Client: The site on this bacterial thioredoxin mixes exposed aromatic and sulfur-containing side chains with loops whose backbone groups can hydrogen-bond to water. How does a minibinder cover the greasy parts without stranding the polar ones?

The target is: MAIDATAETFDKDVQGSMTIVDFWAPWCGPCKMMEPAMQNLEKQYGDKIKFVRMNVDGNQEIAQRYKVMSVPSLVLFKDGQAKEKVTGYYPEAKLAHYFERKITE

The 79-residue starting binder is: DDYEDVLMVVEVFKKENGEYKKIMEKELTVRIKKGRYDLDFDKRKTIKKLKLKEIKGDVFVFKFIKDGEILTIISIKIN

The two are predicted to dock like this:
């Protein structure tokens, strides 16, 4: 089950060898469309990728830190450092391919 | 060669009484670098070009479509 980060816990929550942060908002229809896919991907990759969710509503400072200007946005962290950003809605298969590539790099 | 034309559908939503209701929809063809449809997209210039800033919307949804398929969808909140 994904971790729901807060502004206070965010820096700790992104620690680990590989973490995906899903920046989302309650007003974001495409985020809701992608949610079932992200849940399935956590079941599939959760042993290798730590899944974190960050609600940008009320946490604009965190979103701005990583230049998240639209949602959904995924930010890949390695060893607590942001390495890559994927912007926009994508179907599960494309996200799975992306995660497979990052795991095997 | 690096760019292609894609259909961009912009939907504008206003929050009224706790609900987001669509108040505007516009379509235009945009020229975007292949494979980077949302990274090369200048949302502020597009809002100005479509004269959308005169429409007091709260959430803007941009759908990028090529050959009848959705390439991606992004949302931004203005307020």
């Amino acid at each position: 089950m994904a971790i729901d980060a807060t502004a206070e816990t965010f820096d700790k929550d992104v620690q680990g060898s590989m973490t995906i942060v899903d920046f989302w908002a309650p007003w974001c229809g495409p985020c809701k469309m992608m949610e079932p896919a992200m849940q399935n991907l956590e079941k599939q990759y959760g042993d290798k990728i730590k899944f974190v969710r960050m609600n940008v509503d009320g946490n604009q400072e965190i979103a701005q830190r990583y230049k998240v200007m639209s949602v959904p946005s995924l930010v890949l962290f390695k060893d607590g450092q942001a390495k890559e950003k994927v912007t926009g809605y994508y179907p599960e298969a494309k996200l799975a391919h992306y995660f497979e590539r990052k795991i095997t790099e | 060669d690096d760019y292609e034309d894609v259909l961009m559908v912009v939907e504008v939503f206003k929050k009224e009484n706790g609900e987001y209701k669509k108040i505007m929809e516009k379509e235009l063809t945009v020229r975007i670098k292949k494979g980077r449809y949302d990274l090369d997209f200048d949302k502020r210039k597009t809002i100005k070009k479509l004269k959308l800033k005169e429409i007091k919307g709260d959430v803007f949804v941009f759908k990028f479509i090529k050959d009848g398929e959705i390439l991606t969808i992004i949302s931004i909140k203005i307020n």

Consultant: We can compare each variant with the parent, meaning the best design so far. All structures and outcomes here come from computation, not from experiment.

Client: What does S75→W do, in the binder's fourth strand?

Consultant: Predicted affinity is far lower. In the parent, S75 lies against target W27 and makes a backbone-to-backbone hydrogen bond with target V71. The variant cannot be placed reliably, so its contacts are unknown, but an indole ring probably finds no room where the chains run so close. Serine stays.

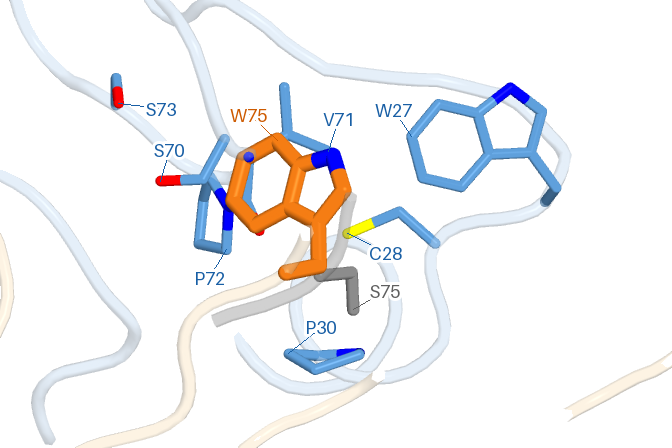
S75→W laid onto the parent's pose near target W27, C28 and V71, with the old side chain gray, the new one orange and target residues blue. Dashes in these pictures mark polar contacts in a single prediction; the text follows the consensus of the predictions, so the two can differ.

Client: And I73→A, on the same strand?

Consultant: The modelled interface improves, and this variant becomes the parent. Isoleucine touches target P30, M33 and Y89, whereas alanine keeps only P30 and the backbone hydrogen bond to Y89. However, binder V61 now reaches P30, and binder I70 settles against M33 and Y89. The smaller side chain seems to let its neighbours close in on this hydrophobic patch.

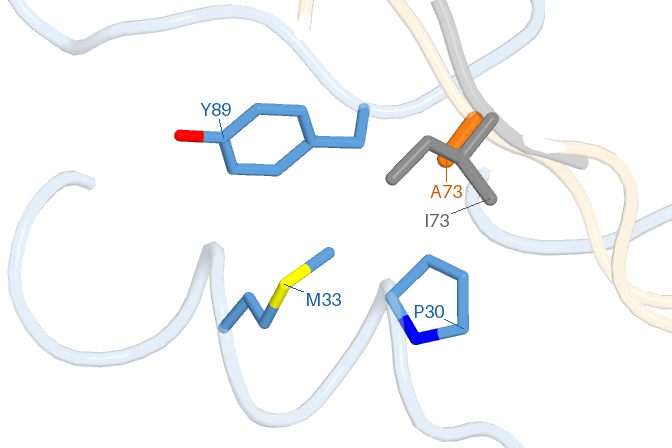
I73→A with target P30, M33 and Y89.

Client: How does S75→L fare?

Consultant: It is expected to be a much weaker binder and is dropped. Serine here sits against target W27 and C28 while pairing with the V71 backbone. The leucine variant has no trustworthy bound structure, so crowding by its branched side chain is only an inference.

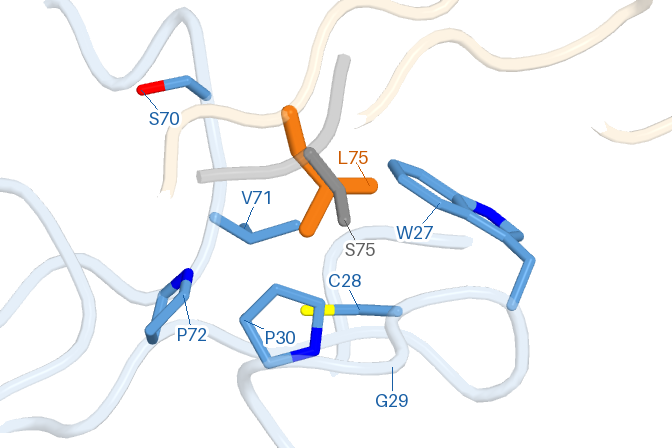
S75→L laid onto the parent's pose beside target W27, C28, P30 and V71.

Client: What about I74→Q, also in strand four?

Consultant: The predicted effect is positive, so Q74 is carried forward. Isoleucine merely rests on target S70. Glutamine hydrogen-bonds to that serine and lies along target T87, while binder K43 also comes into contact with S70. An amide plausibly suits these hydroxyl-bearing neighbours better than a hydrocarbon does.

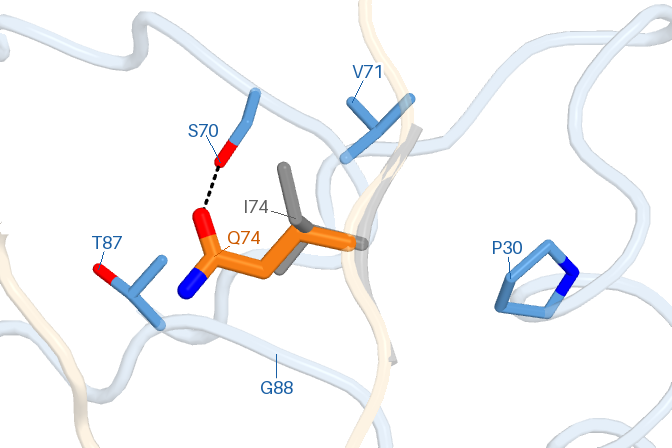
I74→Q with target S70, V71 and T87.

Client: Further along that strand, what comes of K77→R?

Consultant: Predicted affinity is about the same, and lysine stays. Both side chains lean on target W27, and arginine adds a salt bridge to target D57. Pairing charges means giving up some of their hydration, which may cancel the benefit.

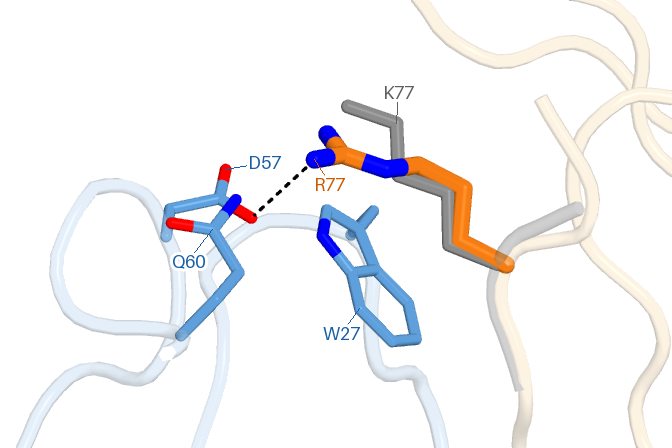
K77→R with target W27, D57 and Q60.

Client: And T72→K, earlier in the strand?

Consultant: The modelled interface deteriorates sharply, so threonine is retained. T72 hydrogen-bonds to the backbone of target Y89 and touches Y90. Lysine bonds instead to the target's T87 backbone and to Y90, and lies against G88 and Y90. These replacements apparently do not compensate, perhaps because a long, flexible, charged side chain is costly to hold in place.

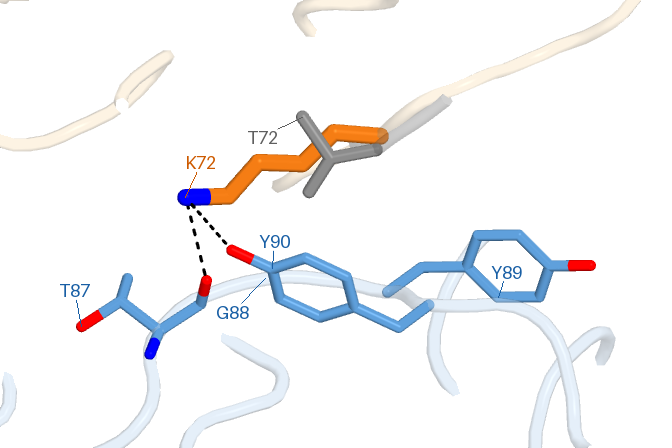
T72→K with target T87, G88, Y89 and Y90.

Client: What does S75→L do now that the parent carries Q74?

Consultant: It is computed to be strongly unfavorable and is again set aside. This time there is a structure to read: leucine keeps serine's contacts with target W27 and C28 and the V71 backbone bond, and also presses on P30 and V71. Binder K43 loses touch with target S70. The added contacts may reflect crowding more than a good fit.

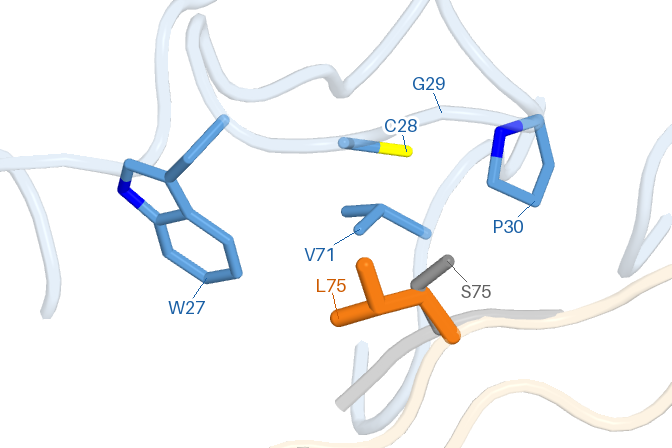
S75→L with target W27, C28, P30 and V71.

Client: In the binder's third strand, what about V61→Y?

Consultant: Predicted affinity is much lower, and valine stays. Either residue touches target P30, so the differences lie elsewhere. Binder Y20 trades its packing on target W27 for a hydrogen bond to that residue's backbone, and binder D38 loses its backbone bond to target Y90. At target S70, binder Q74 gains packing and binder K43 loses it. The large ring may shift how the whole binder sits.

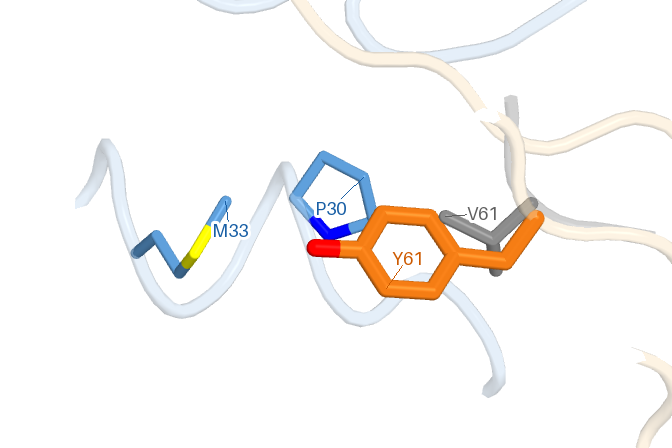
V61→Y with target P30 and M33.

Client: How about I70→K, in strand four?

Consultant: The predicted effect is strongly negative, so isoleucine remains. Both side chains lie on target M33 and Y89, and the contacts alone do not explain the result. A likely cost is bringing a charge onto a thioether and aromatic surface that a branched hydrocarbon covers well.

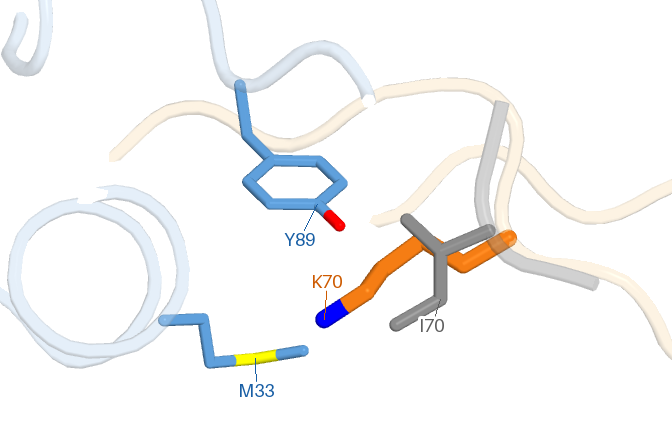
I70→K with target M33 and Y89.

Client: What happens with Q74→H?

Consultant: The modelled interface is about as good as before, and glutamine is kept. Histidine touches target T87 and G88 but gives up the hydrogen bond to target S70. Binder K43 supplies one instead, which may compensate. Meanwhile binder S75 gains contact with target V71, and binder Y37 stops packing against target Y90.

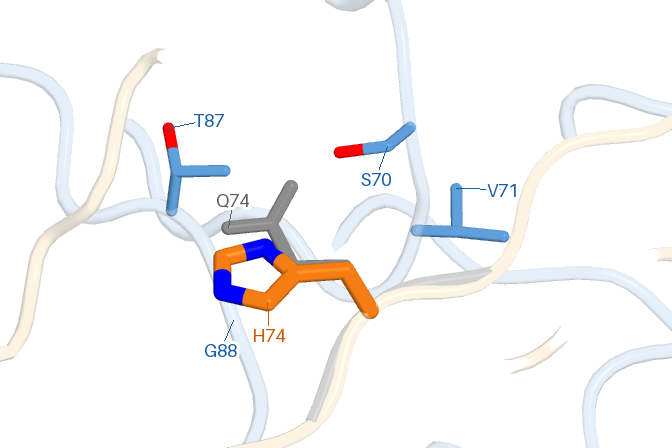
Q74→H with target S70, T87 and G88.

Client: And Y20→W, in the binder's second strand?

Consultant: It is computed to be roughly neutral, so tyrosine stays. Each ring rests against target W27, and the larger one finds no additional partner.

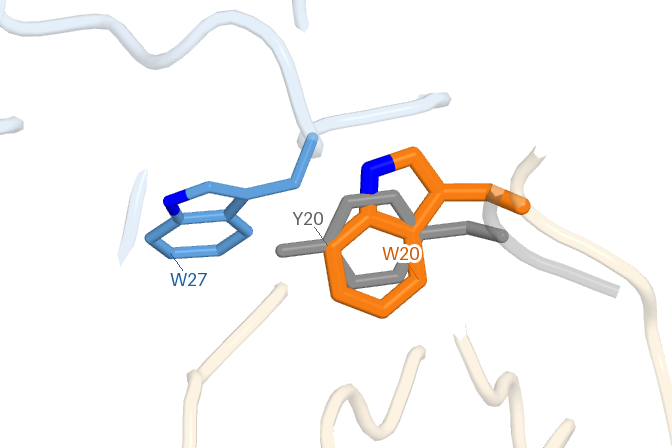
Y20→W with target W27.

Client: What does L71→I do, back in strand four?

Consultant: Predicted affinity is essentially unchanged, and the parent keeps leucine. Both isomers only graze target Y89, Y90 and P91, so moving the branch point probably changes little that the target can sense.

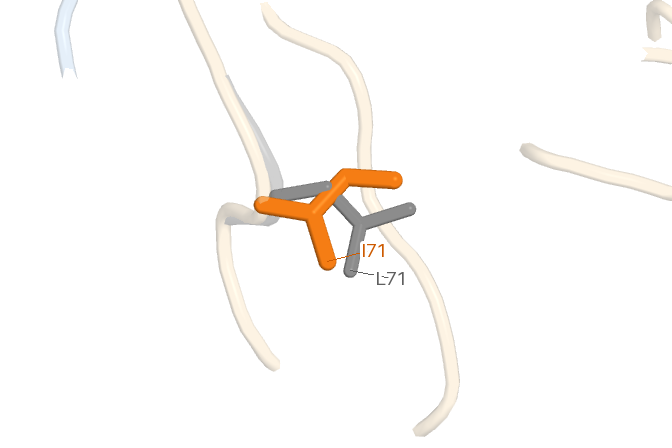
L71→I, with no target residue near enough to be drawn.

Client: What about Y37→M, in a binder loop?

Consultant: This variant is expected to be a stronger binder and becomes the parent. Tyrosine lies against target Y90, to which its backbone also hydrogen-bonds. Methionine reaches among target V86, Y90, K94 and Y98, and its backbone pairs with that of T87. Binder D38 loses its bond to target Y90, and binder S75 shifts its packing from target W27 to V71. The flexible, nonpolar chain seems to fit a recess between the target's strand and helix.

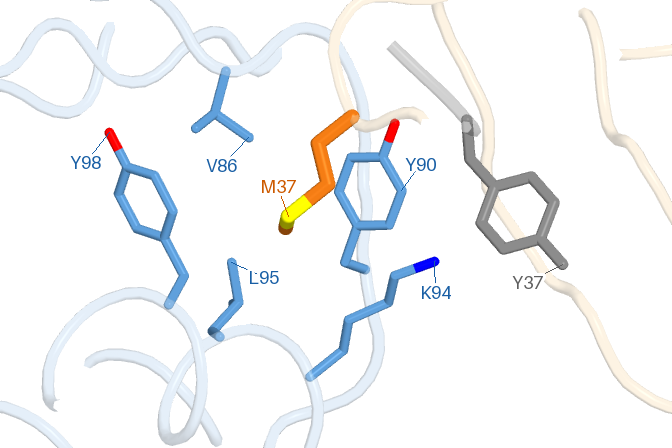
Y37→M, with the old binder laid onto the new pose, among target V86, Y90, K94 and Y98.

Client: What if A73→I restores the original residue in this parent?

Consultant: The predicted effect is about neutral, and alanine stays. Isoleucine regains target M33 and Y89, but binder V61 leaves target P30, binder I70 leaves M33, and binder Q74 loses its hydrogen bond to target S70. These look like alternative ways to cover one patch, so alanine's earlier advantage appears to depend on the surrounding sequence.

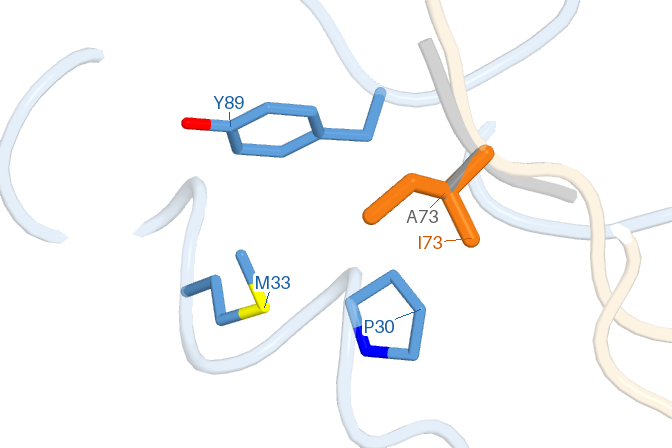
A73→I with target P30, M33 and Y89.

Client: And M37→F, in the loop?

Consultant: The modelled interface deteriorates, so methionine is retained. Phenylalanine keeps target Y90 and K94 but misses V86 and Y98, and its backbone bonds to Y90 in place of T87. Binder S75 moves back from target V71 to W27. This resembles the tyrosine arrangement, suggesting that a rigid ring cannot follow methionine's path.

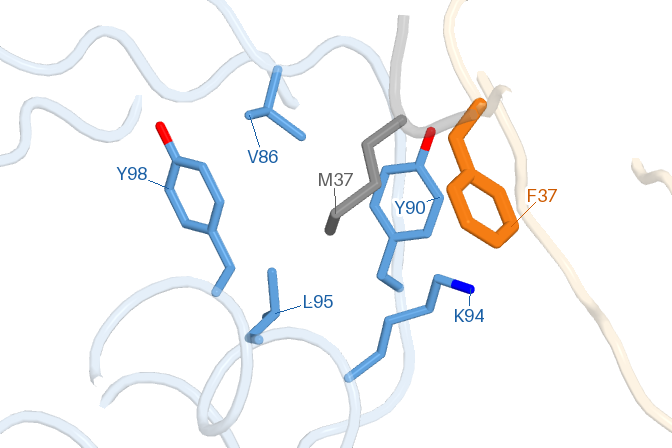
M37→F with target V86, Y90, K94 and Y98.

Client: How does S75→D fare?

Consultant: It is computed to be highly unfavorable, and serine stays. In the parent, S75 nestles against target C28 and V71 and pairs with the V71 backbone. The aspartate variant yields no dependable placement. Its carboxylate is both larger and charged, presumably a poor match for a tight, largely nonpolar spot.

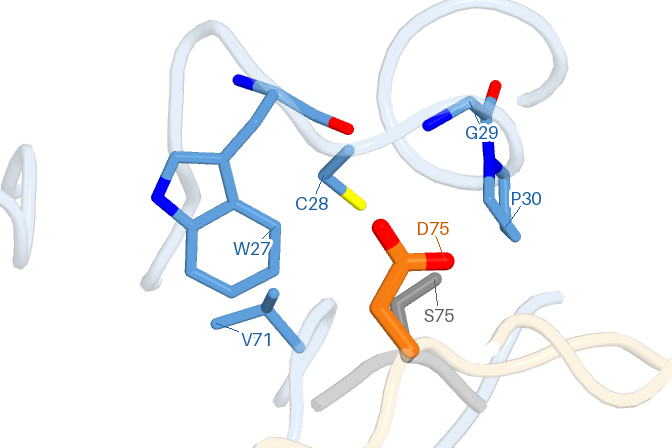
S75→D with target W27, C28, P30 and V71.

Client: Which design comes out best overall?

Consultant: The one carrying Y37→M, I73→A and I74→Q. Its predicted affinity is far higher than the starting binder's, and its interface is modelled with confidence.

Its sequence is: DDYEDVLMVVEVFKKENGEYKKIMEKELTVRIKKGRMDLDFDKRKTIKKLKLKEIKGDVFVFKFIKDGEILTAQSIKIN

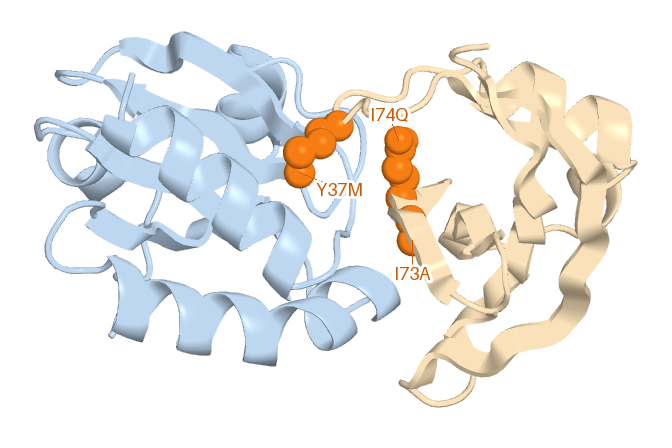
The whole final complex, with the target pale blue, the binder pale orange and side chains that differ from the start as orange spheres.

Client: So what does this target want from a binder?

Consultant: The predictions favor a strand that satisfies the target's exposed backbone, with binder positions 72 and 73 bonding to target Y89 and position 75 to target V71. Compact side chains suit this stretch: threonine at 72, serine at 75, and alanine at 73, although isoleucine matches it in the final background. At binder position 74, they favor a polar residue, glutamine or histidine, near target S70 and T87.

Around that strand, they favor well-fitted nonpolar cover. Binder I70 lies on target M33 and Y89, binder V61 on target P30, and an aromatic ring at binder position 20 joins V59 and K77 around target W27. A flexible methionine at binder position 37 reaches toward target V86 and Y98.

In the binder, they argue against bulk or negative charge at 75, lysine at 70 or 72, tyrosine at 61, and tyrosine or phenylalanine at 37. An added contact or salt bridge is not by itself a reason to expect stronger binding.